# Side-chain edits to a minibinder against a bacterial Nudix protein

How can a small helical protein cover a surface where tryptophan and proline rings lie near charged arginines? Burying nonpolar surface is generally favorable, but polar groups that lose their water need new partners. This site on a bacterial Nudix hydrolase domain-containing protein poses that problem for a 72-residue minibinder.

Target sequence: MVTSEDMTPSFSRKIPDGDDRERSVCRHCGFIDYQNPRIVVGSVVVAGDGRLLLCKRAIEPRKGFWTLPAGYLETGEAPEEGAMREAREEANAELKIDRLLAIYSIPRISQVQLLYRAELLNKDKISPGPESADLKLVPWRDIPWPELAFPSVVWALNAWNESKEEAAFAPYTNPQGGL

Starting binder: GSFLSEEELRQAAREAAENLLRVWRNNYGAENITRKDLNLARDWYLESFGMDDEEKRIAREEIEKVIEEFLR

The two are predicted to dock like this:
């Protein structure tokens, strides 16, 4: 007879066959609970007139602050596909991805962020999705710097400004002080 | 790796604050930046990187020095 205790997940630390490090492995079935970083994908989105797309957050954290279209990469999609999907969801924005702009790593919270440089294809048809309270297309001089939601938004916008005249460049990484 | 000495953490925090203020000054204008804005940005830094309470205390001290230098 199987008891509720027998069906409770029970994990041990061991090196599975064919692996090179300890994992949490279920004692009942051998399931390996891999713990991988979460990947954020997003874009600095530029309209043909040079204005940048910002989304006003409708949800916490930082509700009411401005950010870039971004979210978690989902299984089954390439990072560029995820960045395009997030722009559609948050802004009804259609993108042409140019290239990887930045890779930001925050190991202490197990997060990697992939930010793309992208062109907005449908500026006359953008509209806020459910997680966006508002949208704006802003020229560089009108970016509301103190109202940006996260440090990585500031970093990505600066990386865009530094790279905007370059067809090719190595992706930017965490700036000094960006743990 | 994932841990910094106190001195390294103070340096990182100072550099982050100075870099942010340089971007804001160059693009937004120093006269438009309030203490509320600076305190909000400080809190964002402290909460964004998985620091423990002691690391936050150390980083906060350094960032507040930079804020006071900026506001002088």
């Amino acid at each position: 007879m199987v008891t509720s205790e027998d069906m409770t997940p029970s994990f041990s630390r061991k090196i599975p066959d064919g692996d090179d490090r300890e994992r949490s492995v279920c004692r009942h079935c051998g399931f390996i609970d891999y713990q991988n970083p979460r990947i954020v994908v997003g874009s600095v989105v530029v309209a043909g007139d040079g204005r940048l797309l910002l989304c006003k957050r409708a949800i916490e954290p930082r509700k009411g602050f401005w950010t870039l279209p971004a979210g978690y990469l989902e299984t089954g999609e390439a990072p560029e596909e995820g960045a395009m999907r997030e722009a559609r969801e948050e802004a009804n924005a259609e993108l042409k991805i140019d290239r990887l702009l930045a890779i930001y790593s925050i190991p202490r919270i197990s997060q990697v962020q992939l930010l793309y440089r992208a062109e907005l294809l449908n500026k006359d048809k953008i509209s806020p999705g459910p997680e966006s309270a508002d949208l704006k297309l802003v020229p560089w001089r009108d970016i509301p710097w103190p109202e940006l939601a996260f440090p990585s938004v500031v970093w990505a916008l600066n990386a865009w400004n530094e790279s905007k005249e370059e067809a090719a460049f190595a992706p930017y990484t965490n700036p000094q002080g960006g743990l | 790796g994932s841990f910094l000495s106190e001195e390294e953490l103070r340096q990182a925090a100072r550099e982050a604050a100075e870099n942010l203020l340089r971007v804001w000054r160059n693009n937004y204008g120093a006269e438009n930046i309030t203490r509320k804005d600076l305190n909000l940005a400080r809190d964002w830094y402290l909460e964004s990187f998985g620091m423990d309470d002691e690391e936050k205390r150390i980083a906060r001290e350094e960032i507040e020095k930079v804020i006071e230098e900026f506001l002088r």

All structures here are predictions, and each effect on binding comes from a calculation rather than an experiment. Every step makes one edit to the working design, the best binder so far.

## F49I

Binder F49 lies in the loop after helix 2, against target I106, W155, G178 and L179. What happens with isoleucine here?

Predicted affinity is far lower, and F49 stays. The variant cannot be placed on the target with confidence, so its contacts are unknown. A smaller, branched side chain probably cannot span the surface that the ring covers.

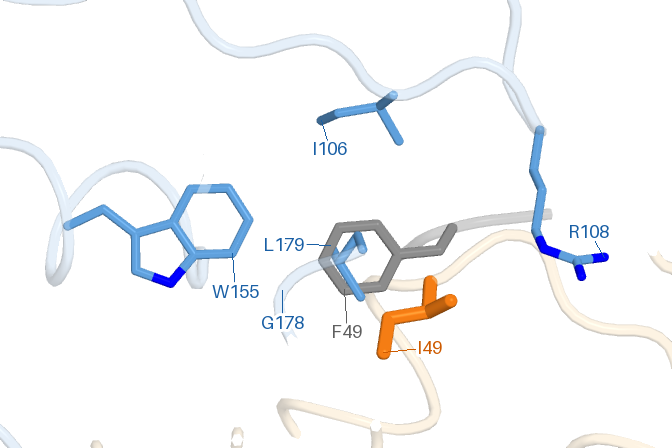
F49I is shown with target I106, R108, W155 and L179, with the old side chain gray, the new one orange and target residues blue. Throughout, dashed lines are the polar contacts of just the one model drawn; the description keeps to bonds found in a majority of the models.

## W44M

On binder helix 2, W44 touches target R62, F65, L148, A149 and P151. How does methionine compare?

The modelled interaction gets much stronger, and W44M enters the working design. M44 rests against target R62, A149, F150 and P151. Elsewhere, the backbone of binder F49 gains a hydrogen bond to target R108, while binder M51 leaves target L179. A flexible chain may fit this patch better than a rigid indole.

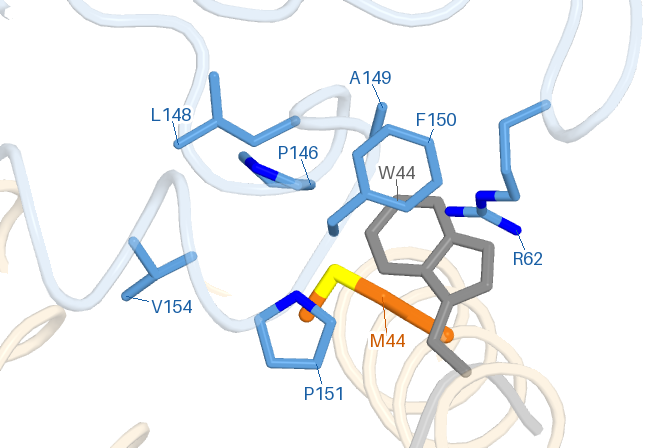
W44M is shown among target R62, L148, A149, F150 and P151.

## Y28M

Binder Y28, on helix 1, leans on target W145 and P146. What does methionine do in its place?

Predicted affinity is higher, so Y28M is carried forward. M28 has the same partners, and the backbone of binder S2 loses a hydrogen bond to target R108. These contacts do not explain the gain, though methionine may follow the two rings more closely.

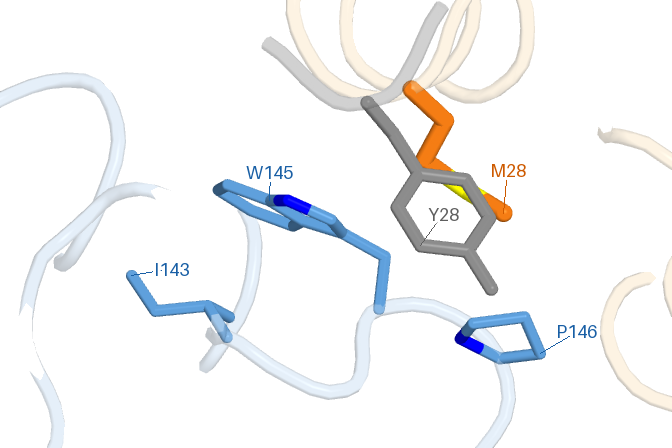
Y28M appears beside target I143, W145 and P146.

## Y45F

In the working design, Y45 on helix 2 only grazes target G177 and L179. Does removing its hydroxyl matter?

The modelled interaction is about as strong as before, and Y45 stays. F45 meets target P151 while binder F49 loses target G178, changes that may offset each other.

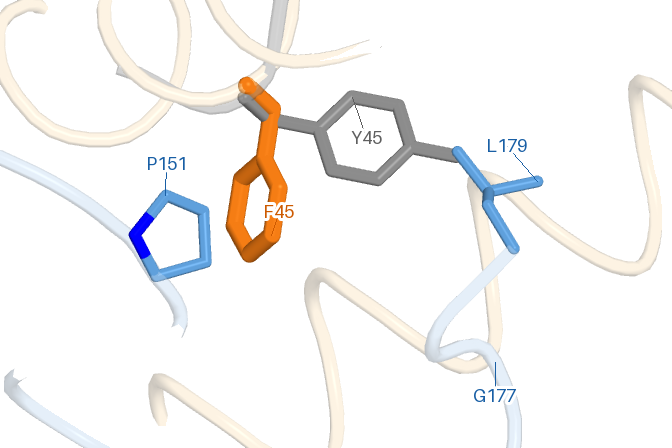
Y45F is drawn with target P151, G177 and L179.

## N19F

N19 on binder helix 1 sits against target P175. What follows when its amide gives way to a phenyl ring?

The modelled interaction gets stronger, and N19F joins W44M/Y28M in the working design. F19 keeps target P175 and adds W155, and the bond between binder S2 and target R108 returns. Covering the tryptophan with another nonpolar ring plausibly supplies the gain.

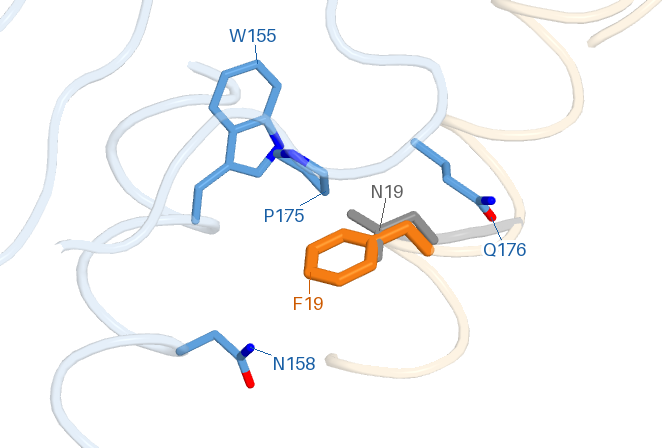
N19F is shown near target W155, N158, P175 and Q176.

## V23M

Binder V23, on helix 1, nestles among target W145, V154 and N158. How does the longer methionine fare?

Predicted affinity is lower, so V23 remains. Of those target residues, M23 touches only N158, which suggests that compact valine fits a nonpolar space the longer chain cannot settle into.

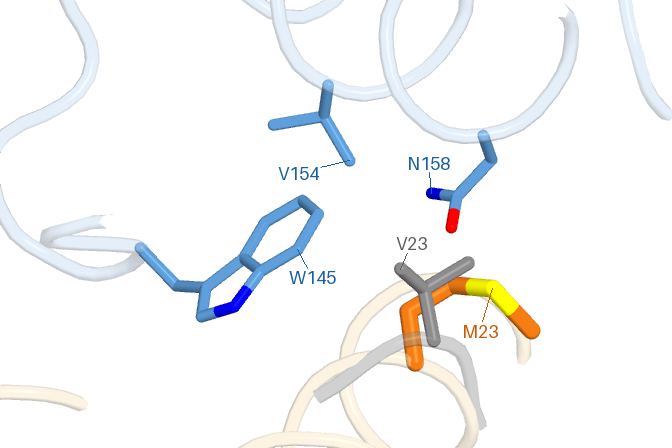
V23M appears with target W145, V154 and N158.

## L4Y

L4, in the binder's opening loop, just brushes target L179. What does tyrosine change?

Predicted affinity hardly moves, and L4 stays. Y4 lies against target L179 and binder F3 against target R108, but binder S2 loses its hydrogen bond. The trade appears to be even.

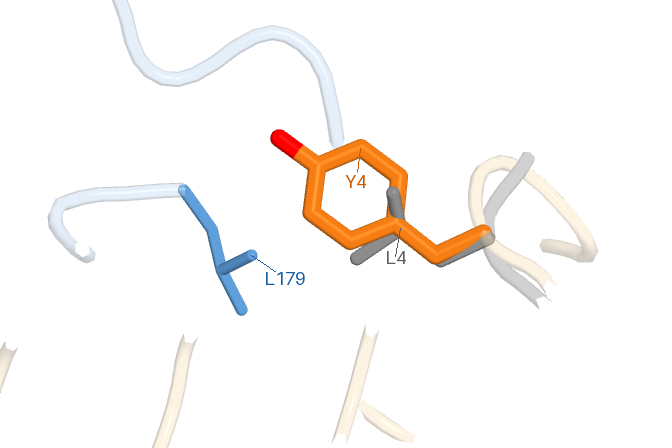
L4Y is drawn beside target L179.

## E15Q

Binder E15, on helix 1, touches target Q176 and hydrogen-bonds to the backbone of G177. What if it becomes neutral glutamine?

The modelled interaction is essentially unchanged, and the edit is set aside. Q15 retains the contact with target Q176 without the hydrogen bond, and binder L40 loses target F65 and P146. The bond may be worth little because water competes for it.

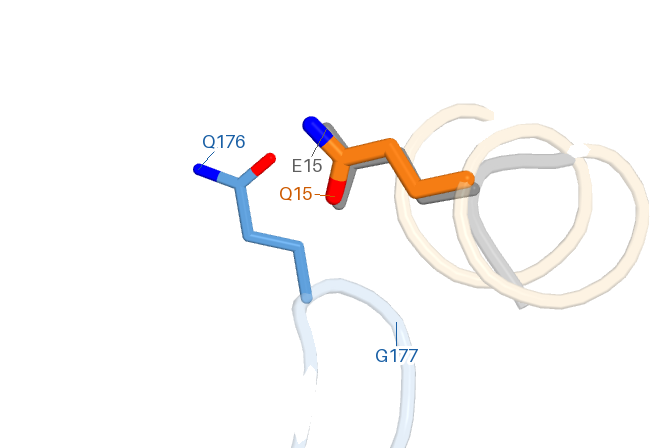
E15Q is shown with target Q176 and G177.

## N27L

N27 on binder helix 1 hydrogen-bonds to target W140 and lies against both W140 and W145. How does leucine, similar in size but nonpolar, compare?

The modelled interaction gets far weaker, so N27 is kept. L27 still touches both tryptophans but cannot form the hydrogen bond, and binder S2 also loses its bond to target R108. The likely cost is leaving target W140 without a polar partner.

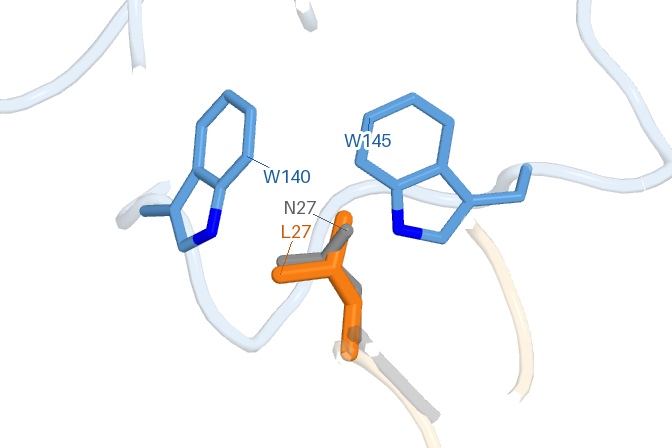
N27L appears beside target W140 and W145.

## E55D

From binder helix 3, E55 forms a salt bridge with target R108. What does shortening it to aspartate do?

Predicted affinity holds about level, and E55 stays. D55 preserves the bridge, perhaps because arginine is flexible enough to adapt. Binder E47 gains a bridge to target R62, and binder M51 meets R108. In exchange, binder S2 and F49 lose their backbone bonds to R108, and binder L40 leaves target P146.

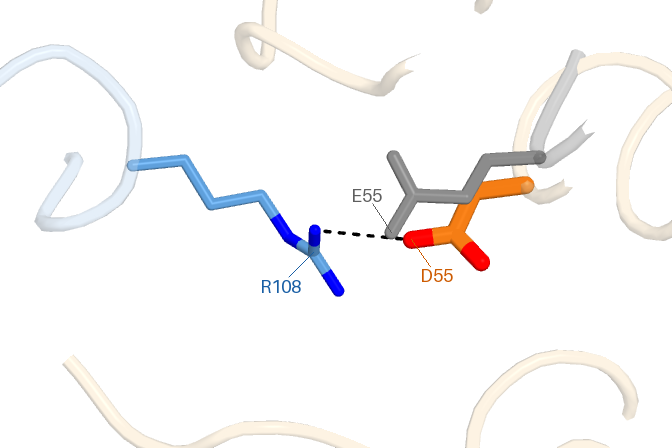
E55D is drawn with target R108.

## N27H

Binder N27 still contacts target W140 and W145, with a hydrogen bond to the former. What happens with histidine?

There is little change in predicted affinity, and the working design keeps N27. H27 maintains both contacts and the hydrogen bond. Set beside leucine, this suggests that the bond matters more than the exact shape of the side chain.

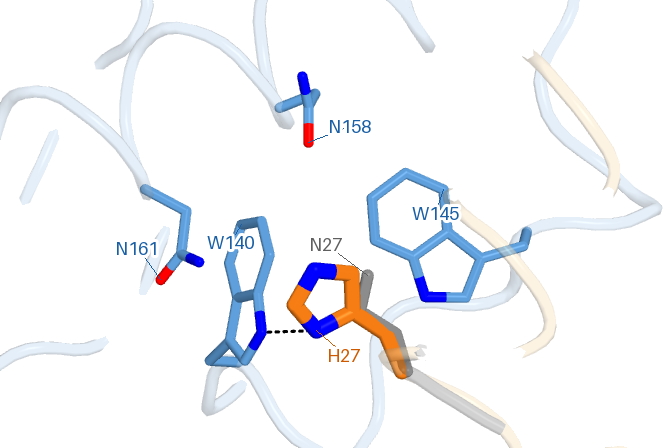
N27H is shown among target W140, W145, N158 and N161.

## S2W

S2, in the binder's opening loop, hydrogen-bonds to target R108 through its backbone. Does a bulky tryptophan alter the picture?

The modelled interaction stays much the same, so S2 remains. W2 keeps the backbone bond and reaches target P107, while binder L40 loses target P146. Extra contact from a presumably mobile chain end may count for little.

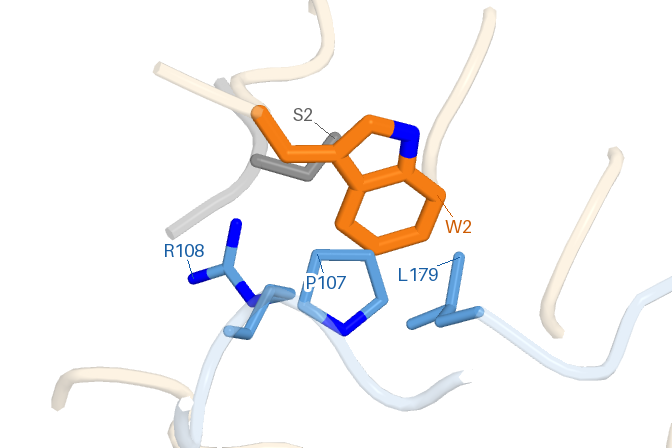
S2W appears near target P107, R108 and L179.

## E55I

Binder E55 pairs its negative charge with target R108. How does the design respond to isoleucine here?

Predicted affinity is much lower, and E55 is retained. I55 only skims the arginine, and binder S2 loses its bond to it. Binder M44 shifts from target R62 and A149 to L148 and V154, which binder L20 now also touches. Since aspartate is tolerated, the missing charge is the likeliest cause, though the rearrangement may contribute.

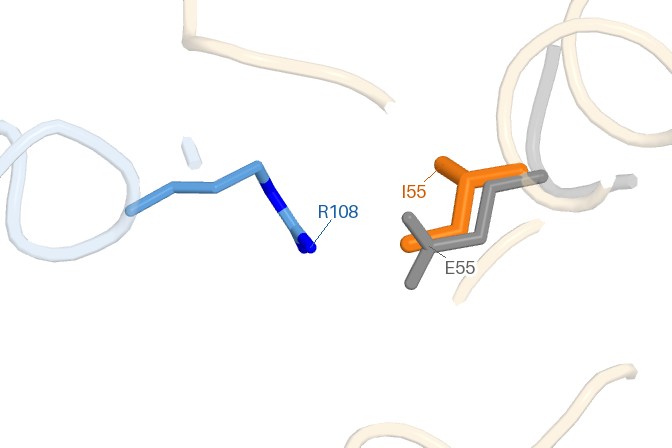
E55I is shown beside target R108.

## D37K

D37 on binder helix 2 rests on target P146. What comes of reversing its charge with lysine?

The edit leaves predicted affinity about where it is and is not adopted. K37 still touches target P146, although binder L40 loses target F65 and P146. Contact with an uncharged proline is probably indifferent to the sign of the charge.

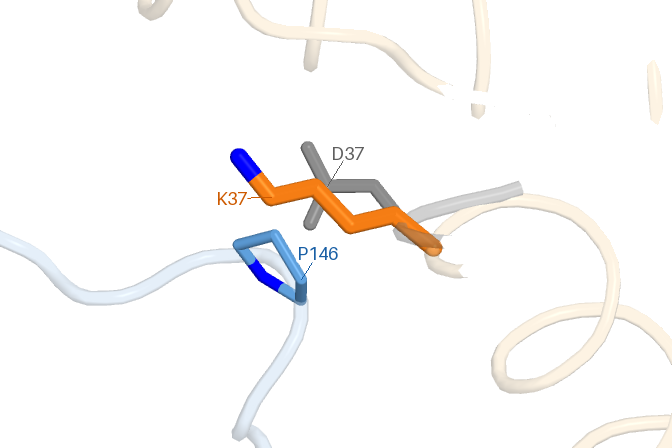
D37K is drawn next to target P146.

## L4A

Binder L4 makes only glancing contact with target L179. What if it is trimmed to alanine?

The modelled interaction is little affected, and L4 stays. A4 has no lasting contact with the target, and target R108 trades a backbone hydrogen bond with binder S2 for one with binder G50. With larger and smaller residues both tolerated, this side chain seems to contribute little.

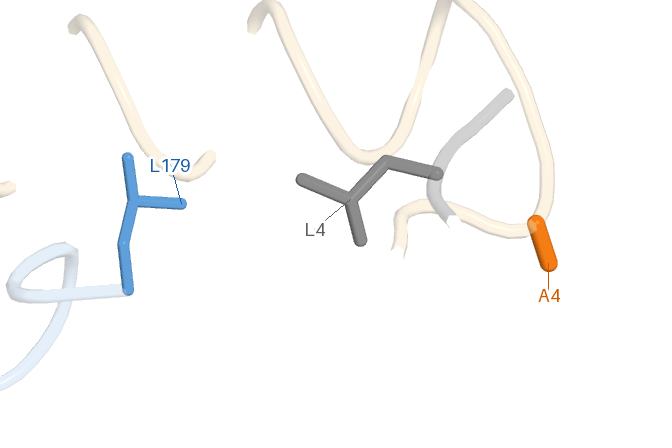
L4A appears with target L179.

## E15F

Binder E15 lies along target Q176 and bonds to the G177 backbone. How does phenylalanine do there?

Predicted affinity is about the same, so E15 remains. Like glutamine, F15 keeps target Q176 and gives up the hydrogen bond, while binder L40 loses target F65 and P146. Neither the charge nor the bond appears essential.

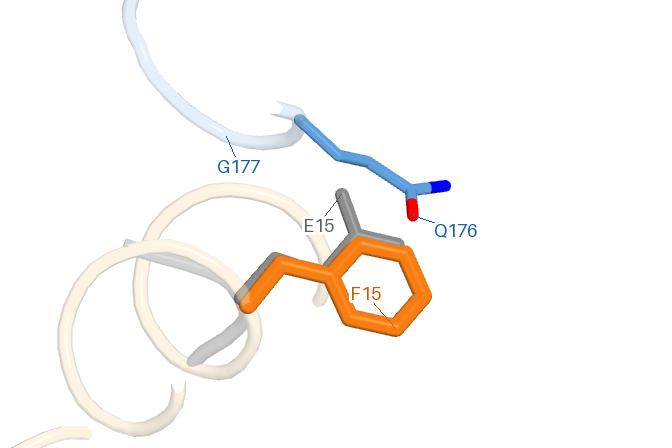
E15F is shown alongside target Q176 and G177.

## M51Y

M51, in the binder loop before helix 3, scarcely reaches target R108. What effect does tyrosine have?

The strength of the modelled interaction barely shifts, and M51 stays. Y51 does settle against target R108, but may add little to an arginine that already has several partners.

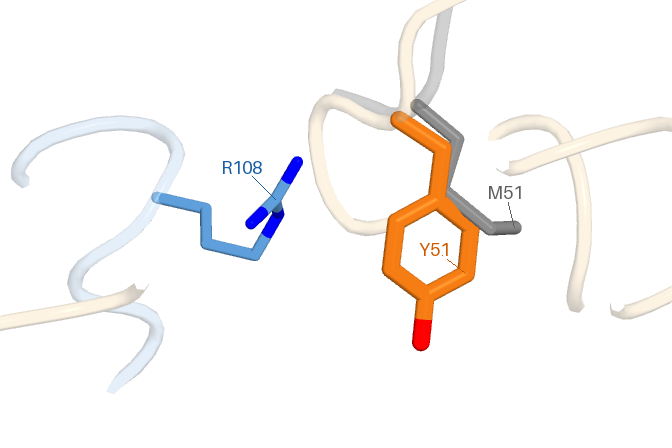
M51Y is drawn beside target R108.

## The design with N19F/Y28M/W44M

The best design in the series carries N19F/Y28M/W44M. Its predicted affinity is far higher than that of the starting binder, and its interface is modelled with confidence.

Final binder: GSFLSEEELRQAAREAAEFLLRVWRNNMGAENITRKDLNLARDMYLESFGMDDEEKRIAREEIEKVIEEFLR

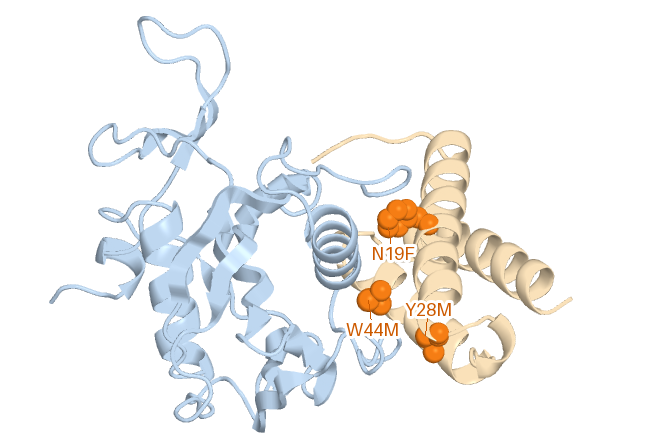
The whole final complex shows the target in pale blue and the binder in pale orange, with the N19F/Y28M/W44M side chains as orange spheres.

## What this target wants from a binder

The predictions favor nonpolar side chains matched in shape to each patch. Phenylalanine suits binder positions 19 and 49, both against target W155. Methionine is preferred to the original aromatics at binder 44, beside target R62 and A149 to P151, and at binder 28, over target W145 and P146. Compact valine suits binder 23.

They also favor two polar partners: asparagine or histidine at binder 27 to hydrogen-bond with target W140, and glutamate or aspartate at binder 55 to pair with target R108. The edits tried at binder 2, 4, 15, 37, 45 and 51 make little computed difference, even when they add a contact.

The predictions argue against lengthening binder V23 to methionine and, more strongly, against exchanging the ring of binder F49 for isoleucine or putting aliphatic side chains at binder 27 or 55.